The target is an archaeal protein containing a DUF2958 domain. Its sequence is: MKIPKLYETEETSLEDKMIYQKWELPHVGFYWLIAEYDPNNRLAFGYANLNDDEMAEWGYINIDELEENDAVPVDDWKPVKFGEIER

The starting binder is a 76-residue minibinder with three helices: SEEEERRRQLEEVVKRAHREALRYMEENGLEFIPYEGPPEGEDPEELRRRRRELKERPSYASIVLKFYKKFLAELQ

This is the structural model for those sequences.
């Protein structure tokens, strides 16, 4: 499945953006939800929650950084709207 | 229990990481990065440079992750 490139969903509200991948550090409750991805730079746009709901944010996500810090993608993730994910 | 105490320690590390990340951003004049696309028709070479700079620019979450790893290592 092809993930939208950066800014391709600029016209779509955050709640209606589709989430194509979830990355996590499960022992500590860190997770990242990916809505857009630039494979040339391995740079994504999505939602990061580092076990603090109040500081959770939409922003740019460096996929290389996630891998370097032992985050892993969730297997068999099915695309779903951000607003339909229980948080 | 030991399991509960370990969980509580991790919670403290995470809270500390968020506090230090906020302090770091304030001390260095860092701001949250807006979701803004490049101007229409931008030169491809400038677009590549902009993407590299964007990837290298620390986000709040990136800073939290770095402090978390640092403080976690201090527990070991």
């Amino acid at each position: 499945m092809k993930i939208p490139k950066l800014y391709e969903t600029e016209e779509t509200s955050l709640e209606d953006k589709m989430i194509y991948q979830k990355w996590e550090l499960p022992h500590v409750g860190f997770y990242w939800l990916i809505a857009e991805y630039d494979p040339n730079n391995r740079l994504a746009f999505g939602y990061a929650n580092l076990n603090d709901d109040e500081m959770a944010e939409w922003g740019y996500i460096n996929i290389d950084e996630l891998e370097e810090n032992d985050a892993v993608p969730v297997d068999d993730w099915k695309p779903v709207k951000f607003g339909e994910i229980e948080r | 229990s030991e399991e509960e105490e370990r969980r509580r320690q991790l919670e403290e590390v995470v809270k500390r990481a968020h506090r230090e990340a906020l302090r770091y951003m304030e001390e260095n004049g860092l701001e949250f990065i807006p979701y803004e696309g490049p101007p229409e028709g931008e030169d491809p070479e400038e677009l590549r440079r902009r993407r590299r700079e964007l990837k290298e620019r620390p986000s709040y979450a990136s800073i939290v992750l770095k402090f978390y790893k640092k403080f976690l290592a201090e527990l070991q």

The site spans target strands bearing Phe30, Phe45, Leu50, Glu57 and Tyr60, a loop bearing Tyr7 and Glu10, and a helix bearing Glu65 and Asn69. All complexes described here are modeled, and all binding outcomes are predictions drawn from them rather than measurements.

Round 1 changes the starting binder by Tyr35Phe in the long loop and Leu47Ile in helix 2. Tyr35 packs against target Tyr7 and Phe45 and hydrogen-bonds to target Glu10 and Glu36; Leu47 has no stable contact. Introducing the pair raises predicted affinity, and the variant becomes the current lead. The pose shifts: Phe35 lies against target Leu14, Phe45 and Trp58, and Ile47 meets target Glu10. Without its hydroxyl, the ring may suit this nonpolar patch, although neither change is isolated.

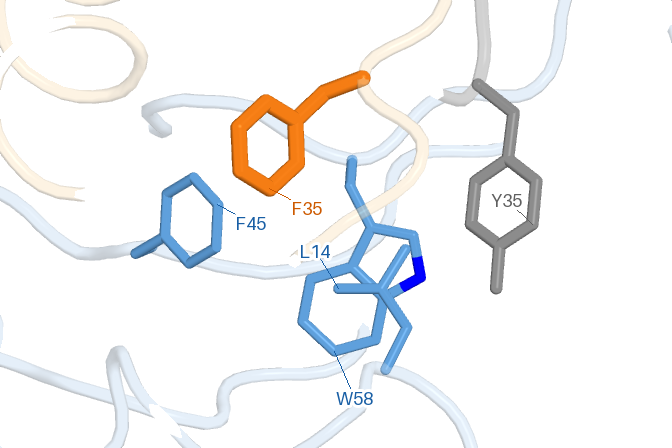
Tyr35Phe near target Leu14, Phe45 and Trp58, with the old binder laid onto the new pose (old side chain gray, new orange, target blue). These views use one predicted model apiece and draw its polar contacts as dashes; only those that persist from model to model count as bonds in the text.

Round 2 makes Lys55Arg in helix 2 and Lys66Leu in helix 3. Lys55 rests on target Leu43 and Tyr60, while Lys66 only grazes target Glu65. Predicted binding remains comparable, so the current lead stands. Arg55 keeps both contacts and hydrogen-bonds to target Tyr7, and Leu66 finds no steady partner. Binder Ser62 loses its hydrogen bond to target Glu65, possibly offsetting the new one.

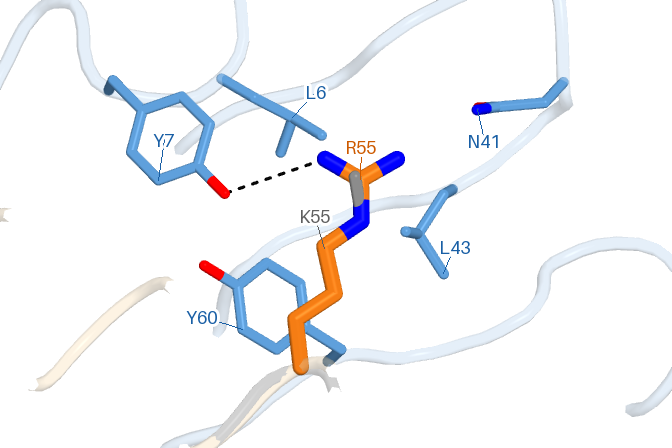
Lys55Arg near target Tyr7, Leu43 and Tyr60.

Round 3 combines Pro44Asp, Ser59Thr and Leu65Asn. Pro44 touches target Glu11, Ser59 hardly reaches the target, and Leu65 in helix 3 packs against target Phe30, Trp32, Leu50, Glu65 and Asn69. With these changes, predicted affinity stays where it was, and none is kept. Asp44 loses contact and Thr59 remains marginal. Asn65 retains target Leu50 and hydrogen-bonds to target Asn69, which may compensate for leaving the aromatic rings.

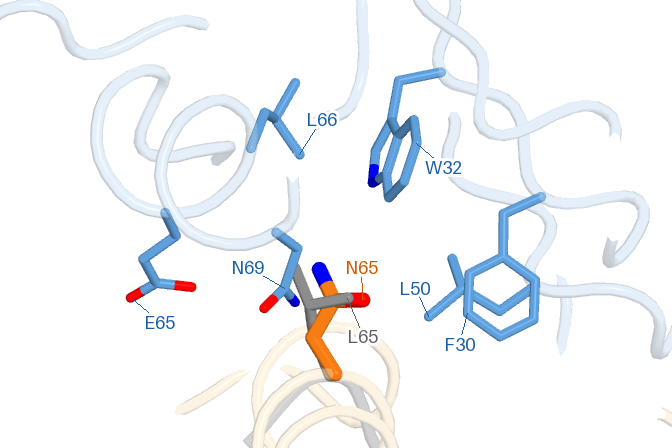
Leu65Asn near target Phe30, Trp32, Leu50 and Asn69.

Round 4 introduces Val14Tyr in helix 1 and Leu65Tyr. Val14 sits on target Val28 and Phe30, and Leu65 shares that phenylalanine. The modeled result is a setback, and the pair is dropped. Tyr14 hydrogen-bonds to target Asn51 and Tyr65 to the backbone of target Asn69, but position 65 leaves target Leu50 and the helix loses polar links to target Glu65 and Glu68. Two large rings may crowd this patch.

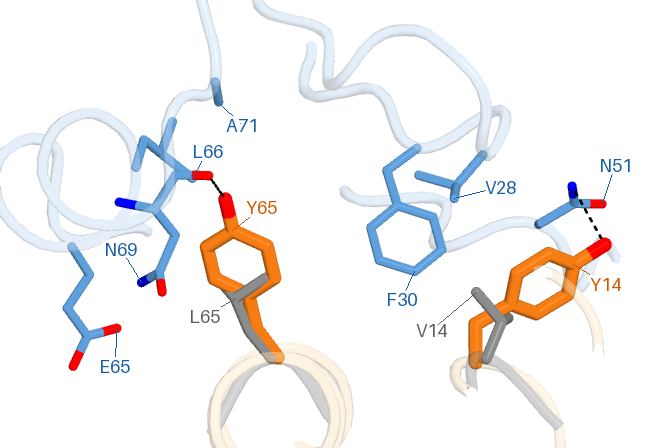
Leu65Tyr and Val14Tyr near target Val28, Phe30, Asn51 and Asn69.

Round 5 makes Arg51Gly and Leu54Met in helix 2. Arg51 packs against target Tyr7 and Phe45, forms a salt bridge with target Glu36 and hydrogen-bonds to target Tyr60, which Leu54 also touches. Introducing these changes lowers predicted affinity, and they are discarded. Met54 still meets target Tyr60, but Gly51 only brushes the surface. Removing so connected a side chain is a likely cause, and glycine can also destabilize a helix.

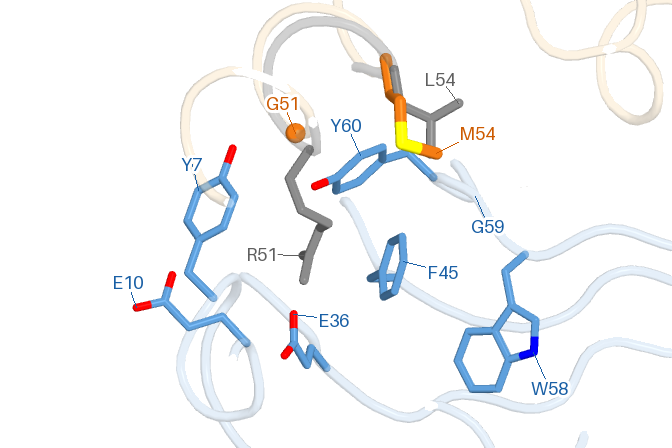
Arg51Gly and Leu54Met near target Tyr7, Glu36, Phe45 and Tyr60.

Round 6 tests His18Lys, Ile47Arg and Lys55Gln. His18 in helix 1 hydrogen-bonds to the backbone of target Leu50 and packs against it and target Asp52. Ile47 touches target Glu10, and Lys55 target Leu43 and Tyr60. Modeled binding remains comparable, leaving the current lead in place. Lys18 preserves only the hydrogen bond, Arg47 adds a salt bridge to target Glu11, and Gln55 hydrogen-bonds to target Tyr7. These gains may balance the lost packing.

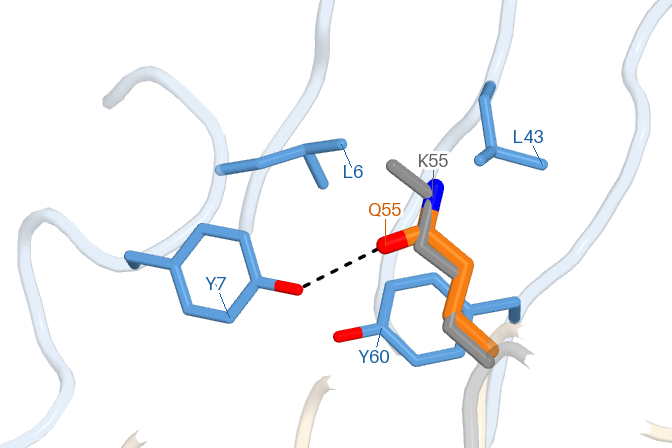
Lys55Gln near target Tyr7, Leu43 and Tyr60.

Round 7 applies Leu10Phe, Leu54Phe and Tyr60Leu. Leu10 contacts target Val28, Leu54 contacts target Tyr60, and the binder's own Tyr60 contacts target Met55 and Glu57. Predicted affinity stays where it was, and the set is not retained. Phe10 additionally reaches target His27, while Leu60 loses a backbone hydrogen bond to target Glu57. Each replacement keeps its packing partner, suggesting some latitude in hydrophobic shape.

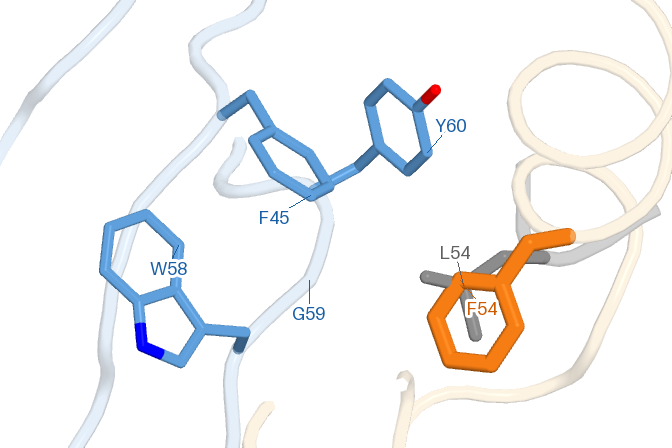
Leu54Phe near target Phe45, Trp58 and Tyr60.

Round 8 brings together Phe35Tyr, Glu36Gln and Lys55Glu. Phe35 packs against target Leu14, Phe45 and Trp58, binder Glu36 skims target Leu14, and Lys55 lies on target Leu43 and Tyr60. The predicted outcome is an improvement, and this variant becomes the current lead. The restored Tyr35 keeps target Leu14 and Phe45, so this pose accommodates the hydroxyl after all, and Gln36 stays peripheral. Glu55 hydrogen-bonds to target Tyr7, while binder Arg52 and Leu54 gain packing on target Tyr7 and Phe45, respectively. Helix 2 may seat better, but the hydrogen bond is an insufficient explanation, since Arg55 and Gln55 also form it.

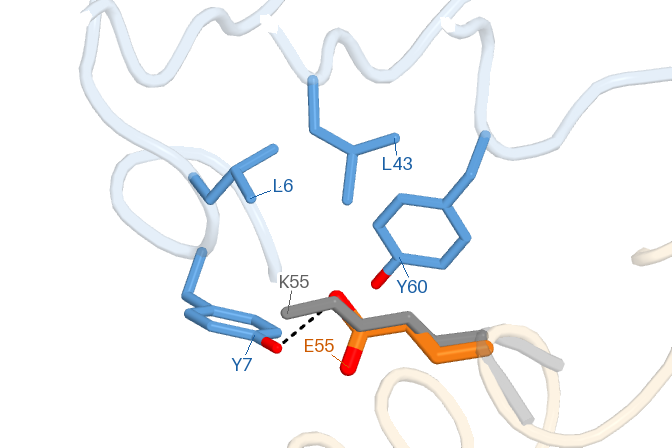
Lys55Glu near target Tyr7, Leu43 and Tyr60.

Round 9 makes Leu54Lys and Glu55Lys. Leu54 now covers target Phe45 and Tyr60, and Glu55 contacts target Tyr7 and Tyr60. Introducing the two lysines leaves predicted affinity similar, and neither is adopted. Lys54 trades target Phe45 for a salt bridge with target Glu57, and Lys55 trades its hydrogen bond for packing on target Leu43. Both still touch target Tyr60, probably through their aliphatic stems.

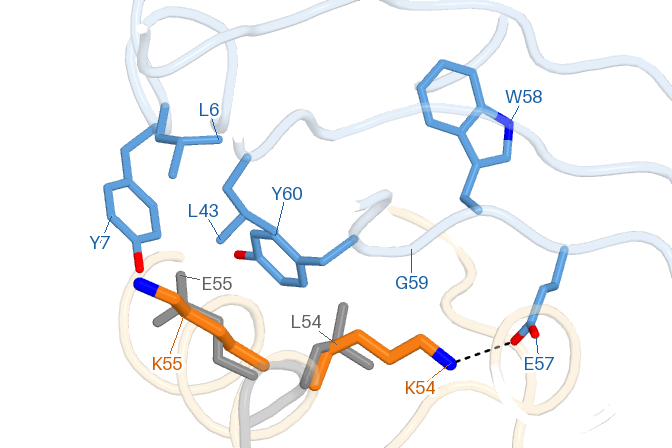
Leu54Lys and Glu55Lys near target Tyr7, Leu43, Glu57 and Tyr60.

Round 10 combines Arg51Tyr, Val64Leu and Leu65Asp. Arg51 engages target Tyr7, Glu36, Phe45 and Tyr60, Val64 rests on target Leu50, and Leu65 on target Phe30, Trp32, Glu65 and Asn69. Predicted binding deteriorates sharply, and the variant is rejected. It cannot be placed reliably on the target, so its contacts are unknown. An aspartate beside aromatic rings and a glutamate is plausibly costly, but the other changes may contribute.

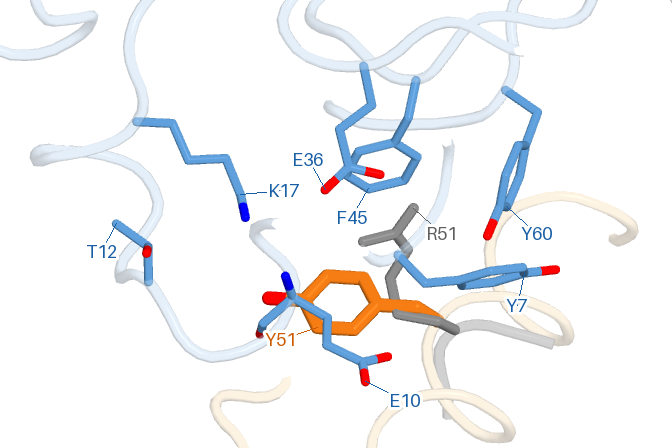
Arg51Tyr, laid onto the earlier design's pose, near target Tyr7, Glu36, Phe45 and Tyr60.

Round 11 tests Tyr35Leu, Arg48Lys and Glu55Lys. Tyr35 touches target Leu14 and Phe45, Arg48 in helix 2 packs against target Tyr7 and pairs with target Glu10, and Glu55 hydrogen-bonds to target Tyr7. With these changes, predicted affinity falls, and the current lead stands. Leu35 exchanges target Leu14 for Trp58, Lys48 moves its salt bridge to target Glu11, and both lysines are off target Tyr7. Binder Phe32 and Pro38 also lose contacts. Because Lys55 is tolerated in round 9, the other two changes are likelier causes.

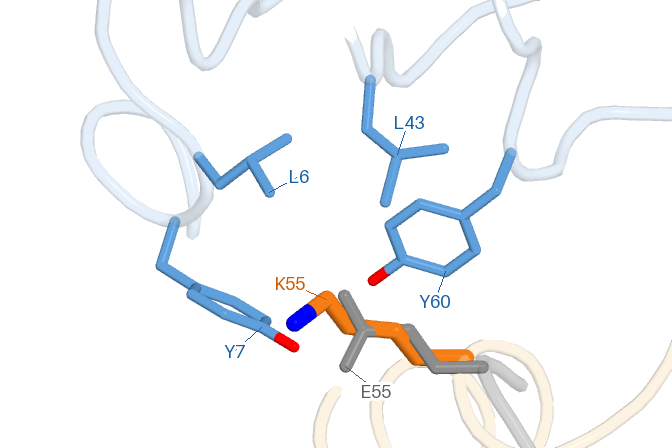
Glu55Lys near target Tyr7, Leu43 and Tyr60.

Round 12 introduces Phe32Tyr, Glu55Leu and Lys69Arg. Phe32 in the long loop lies on target Met55 and Glu57, Glu55 contacts target Tyr7 and Tyr60, and Lys69 forms a salt bridge with target Glu68. The modeled effect is neutral, and the changes are set aside. Tyr32 adds hydrogen bonds to the backbone of target Met55 and Ala56, Leu55 keeps only target Tyr60, and Arg69 bonds to the backbone of target Glu68. Polar gains and losses may cancel.

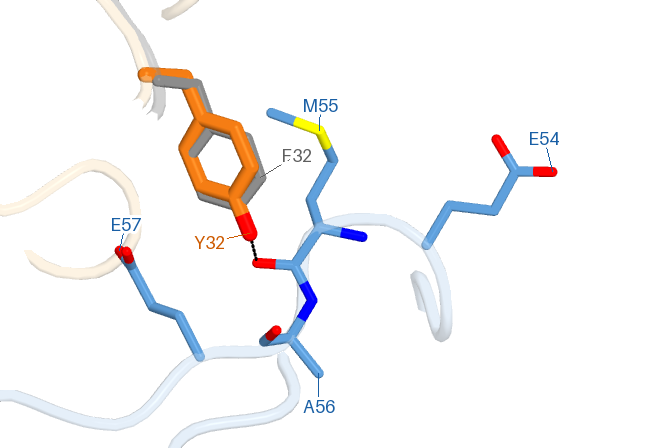
Phe32Tyr near target Met55, Ala56 and Glu57.

Round 13 pairs Arg6Leu with Arg51Phe. Arg6 in helix 1 has no lasting target contact, whereas Arg51 links target Tyr7, Glu36, Phe45 and Tyr60. Introducing the pair lowers predicted affinity, and it is dropped. Leu6 makes no stable contact either, which points to position 51. Phe51 packs against target Tyr7, Glu10 and Phe45 but loses target Glu36 and Tyr60, and binder Arg48 and Arg52 lose packing. A rigid ring probably fits poorly here.

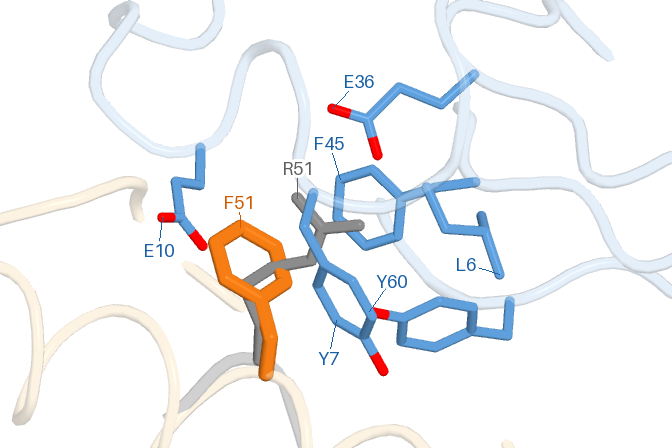
Arg51Phe near target Tyr7, Glu10, Glu36, Phe45 and Tyr60.

Round 14 makes Ser59Gly and Tyr68Phe. Ser59 lies at the fringe of target Glu57 and Tyr60, and Tyr68 in helix 3 packs against target Val28 and Phe30. Predicted binding remains comparable, so neither change is carried forward. Gly59 stays marginal, while Phe68 keeps both partners and adds target Leu25. The ring appears to matter more than its hydroxyl on this hydrophobic surface.

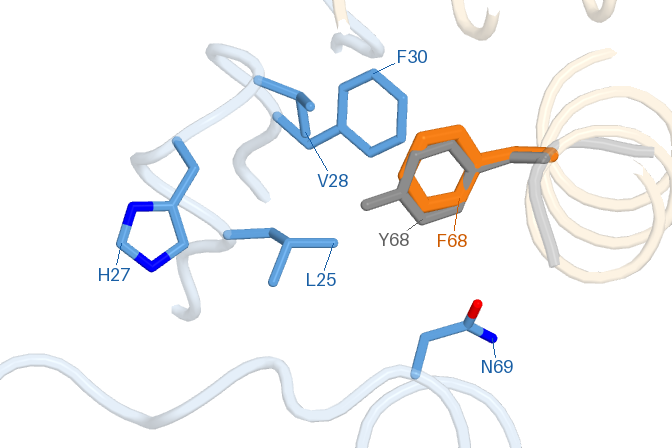
Tyr68Phe near target Leu25, Val28 and Phe30.

Round 15 applies Phe32Met, Leu54Met and Lys66Glu. Phe32 contacts target Met55 and Glu57, Leu54 contacts target Phe45 and Tyr60, and Lys66 now forms a salt bridge with target Glu65. Predicted affinity falls, and the set is discarded. Met32 keeps its partners, but Met54 loses target Phe45 and Glu66 puts a negative charge beside target Glu65. Repulsion is a plausible cause, although Met54 also features in the setback of round 5.

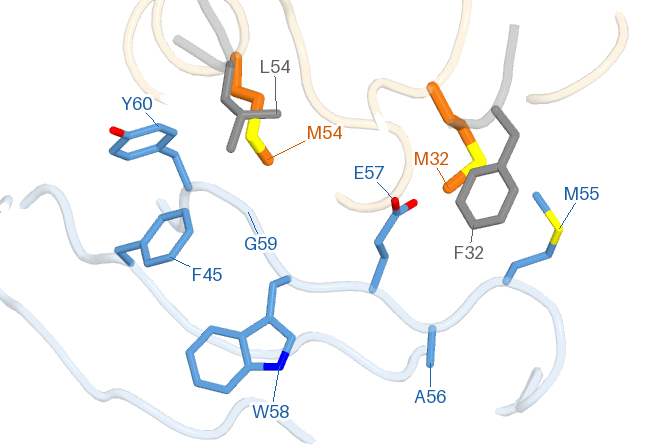
Phe32Met and Leu54Met near target Phe45, Met55, Glu57 and Tyr60.

Round 16 tests Phe32Ile and Lys66Gln, replacing the ring on target Met55 and Glu57 and the charge paired with target Glu65. The predicted effect is neutral, and the current lead stands. Both new side chains make only glancing contact, while binder Ser62 regains its hydrogen bond to target Glu65. Position 66 thus seems to tolerate losing its charge, though perhaps not reversing it.

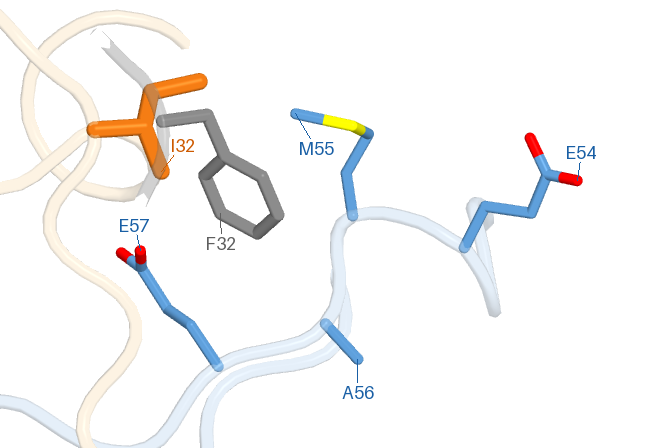
Phe32Ile near target Met55 and Glu57.

Round 17 combines Arg51Met, Arg52Trp and Ser62Ala. Arg51 holds its network with target Tyr7, Glu36, Phe45 and Tyr60, Arg52 touches target Tyr7, and Ser62 grazes target Glu65. Introducing these changes maintains predicted affinity, and they are not retained. Trp52 and Ala62 mirror the old contacts. Met51 loses the polar bonds yet packs against all three aromatic residues, suggesting that a long, flexible chain supplies much of arginine's contribution, unless the accompanying changes compensate.

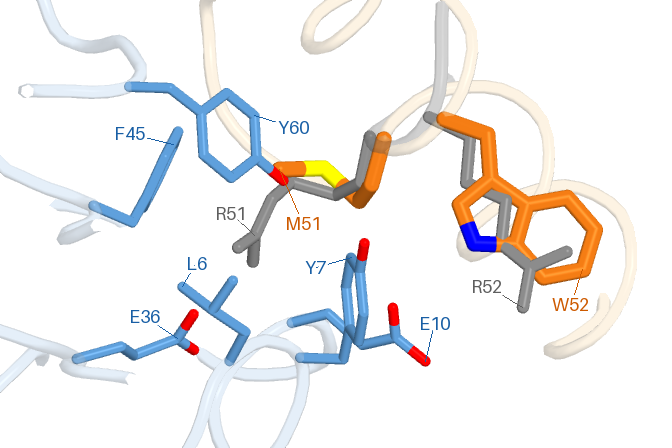
Arg51Met and Arg52Trp near target Tyr7, Glu36, Phe45 and Tyr60.

Round 18 makes Gly37Met and Arg51Gln. Gly37 in the long loop scarcely meets target Leu14, and Arg51 spans target Tyr7, Glu36, Phe45 and Tyr60. Modeled binding deteriorates, and the pair is rejected. Gln51 keeps target Tyr7 and hydrogen-bonds to target Glu10 but loses the other partners. Met37 takes over target Glu11, Thr12 and Ser13 from binder Pro38. Either the reduced aromatic packing or the loop rearrangement could be responsible.

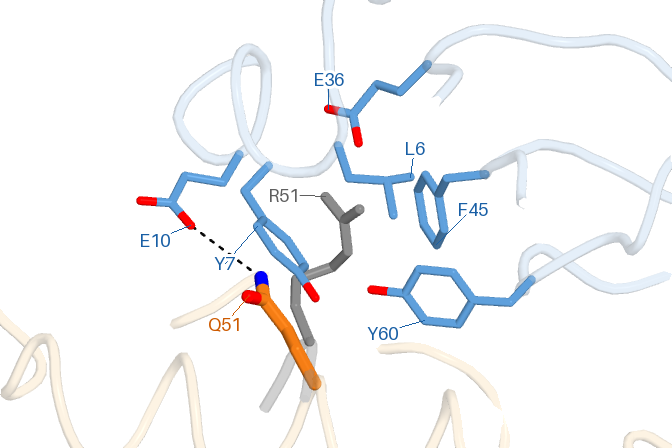
Arg51Gln near target Tyr7, Glu10, Glu36, Phe45 and Tyr60.

The best design overall is that of round 8, which differs from the start by Glu36Gln, Leu47Ile and Lys55Glu. It is predicted to bind far better than the starting binder, with a confidently modeled interface. Its sequence is: SEEEERRRQLEEVVKRAHREALRYMEENGLEFIPYQGPPEGEDPEEIRRRRRELEERPSYASIVLKFYKKFLAELQ

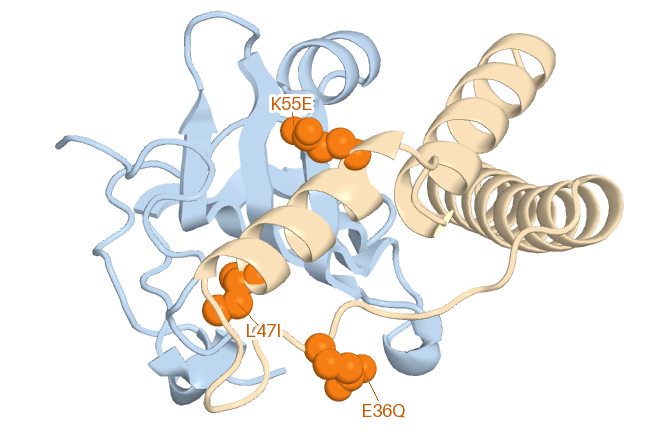
The final complex, with the target pale blue, the binder pale orange and side chains that differ from the start as orange spheres.

The predictions favor a binder that covers two largely hydrophobic regions, although the combined changes make each positional preference an inference. At target Tyr7, Phe45 and Tyr60, they favor a long, flexible side chain at binder position 51 that reaches all three rings: arginine, which also pairs with target Glu36, or possibly methionine. Support comes from an aromatic residue at 35, Ile47, and Arg48 facing target Glu10, while positions 54 and 55 accept varied side chains that touch target Tyr60.

Around target Val28, Phe30 and Leu50, the models favor compact residues such as Val14, Val64 and Leu65, a ring at 68, and a hydrogen-bond donor at 18. Lysines at 66 and 69 complement the acidic target helix but appear replaceable. The predictions argue against glycine, glutamine or aromatic rings at 51, tyrosines at both 14 and 65, acidic residues at 65 or 66, and possibly methionine at 54.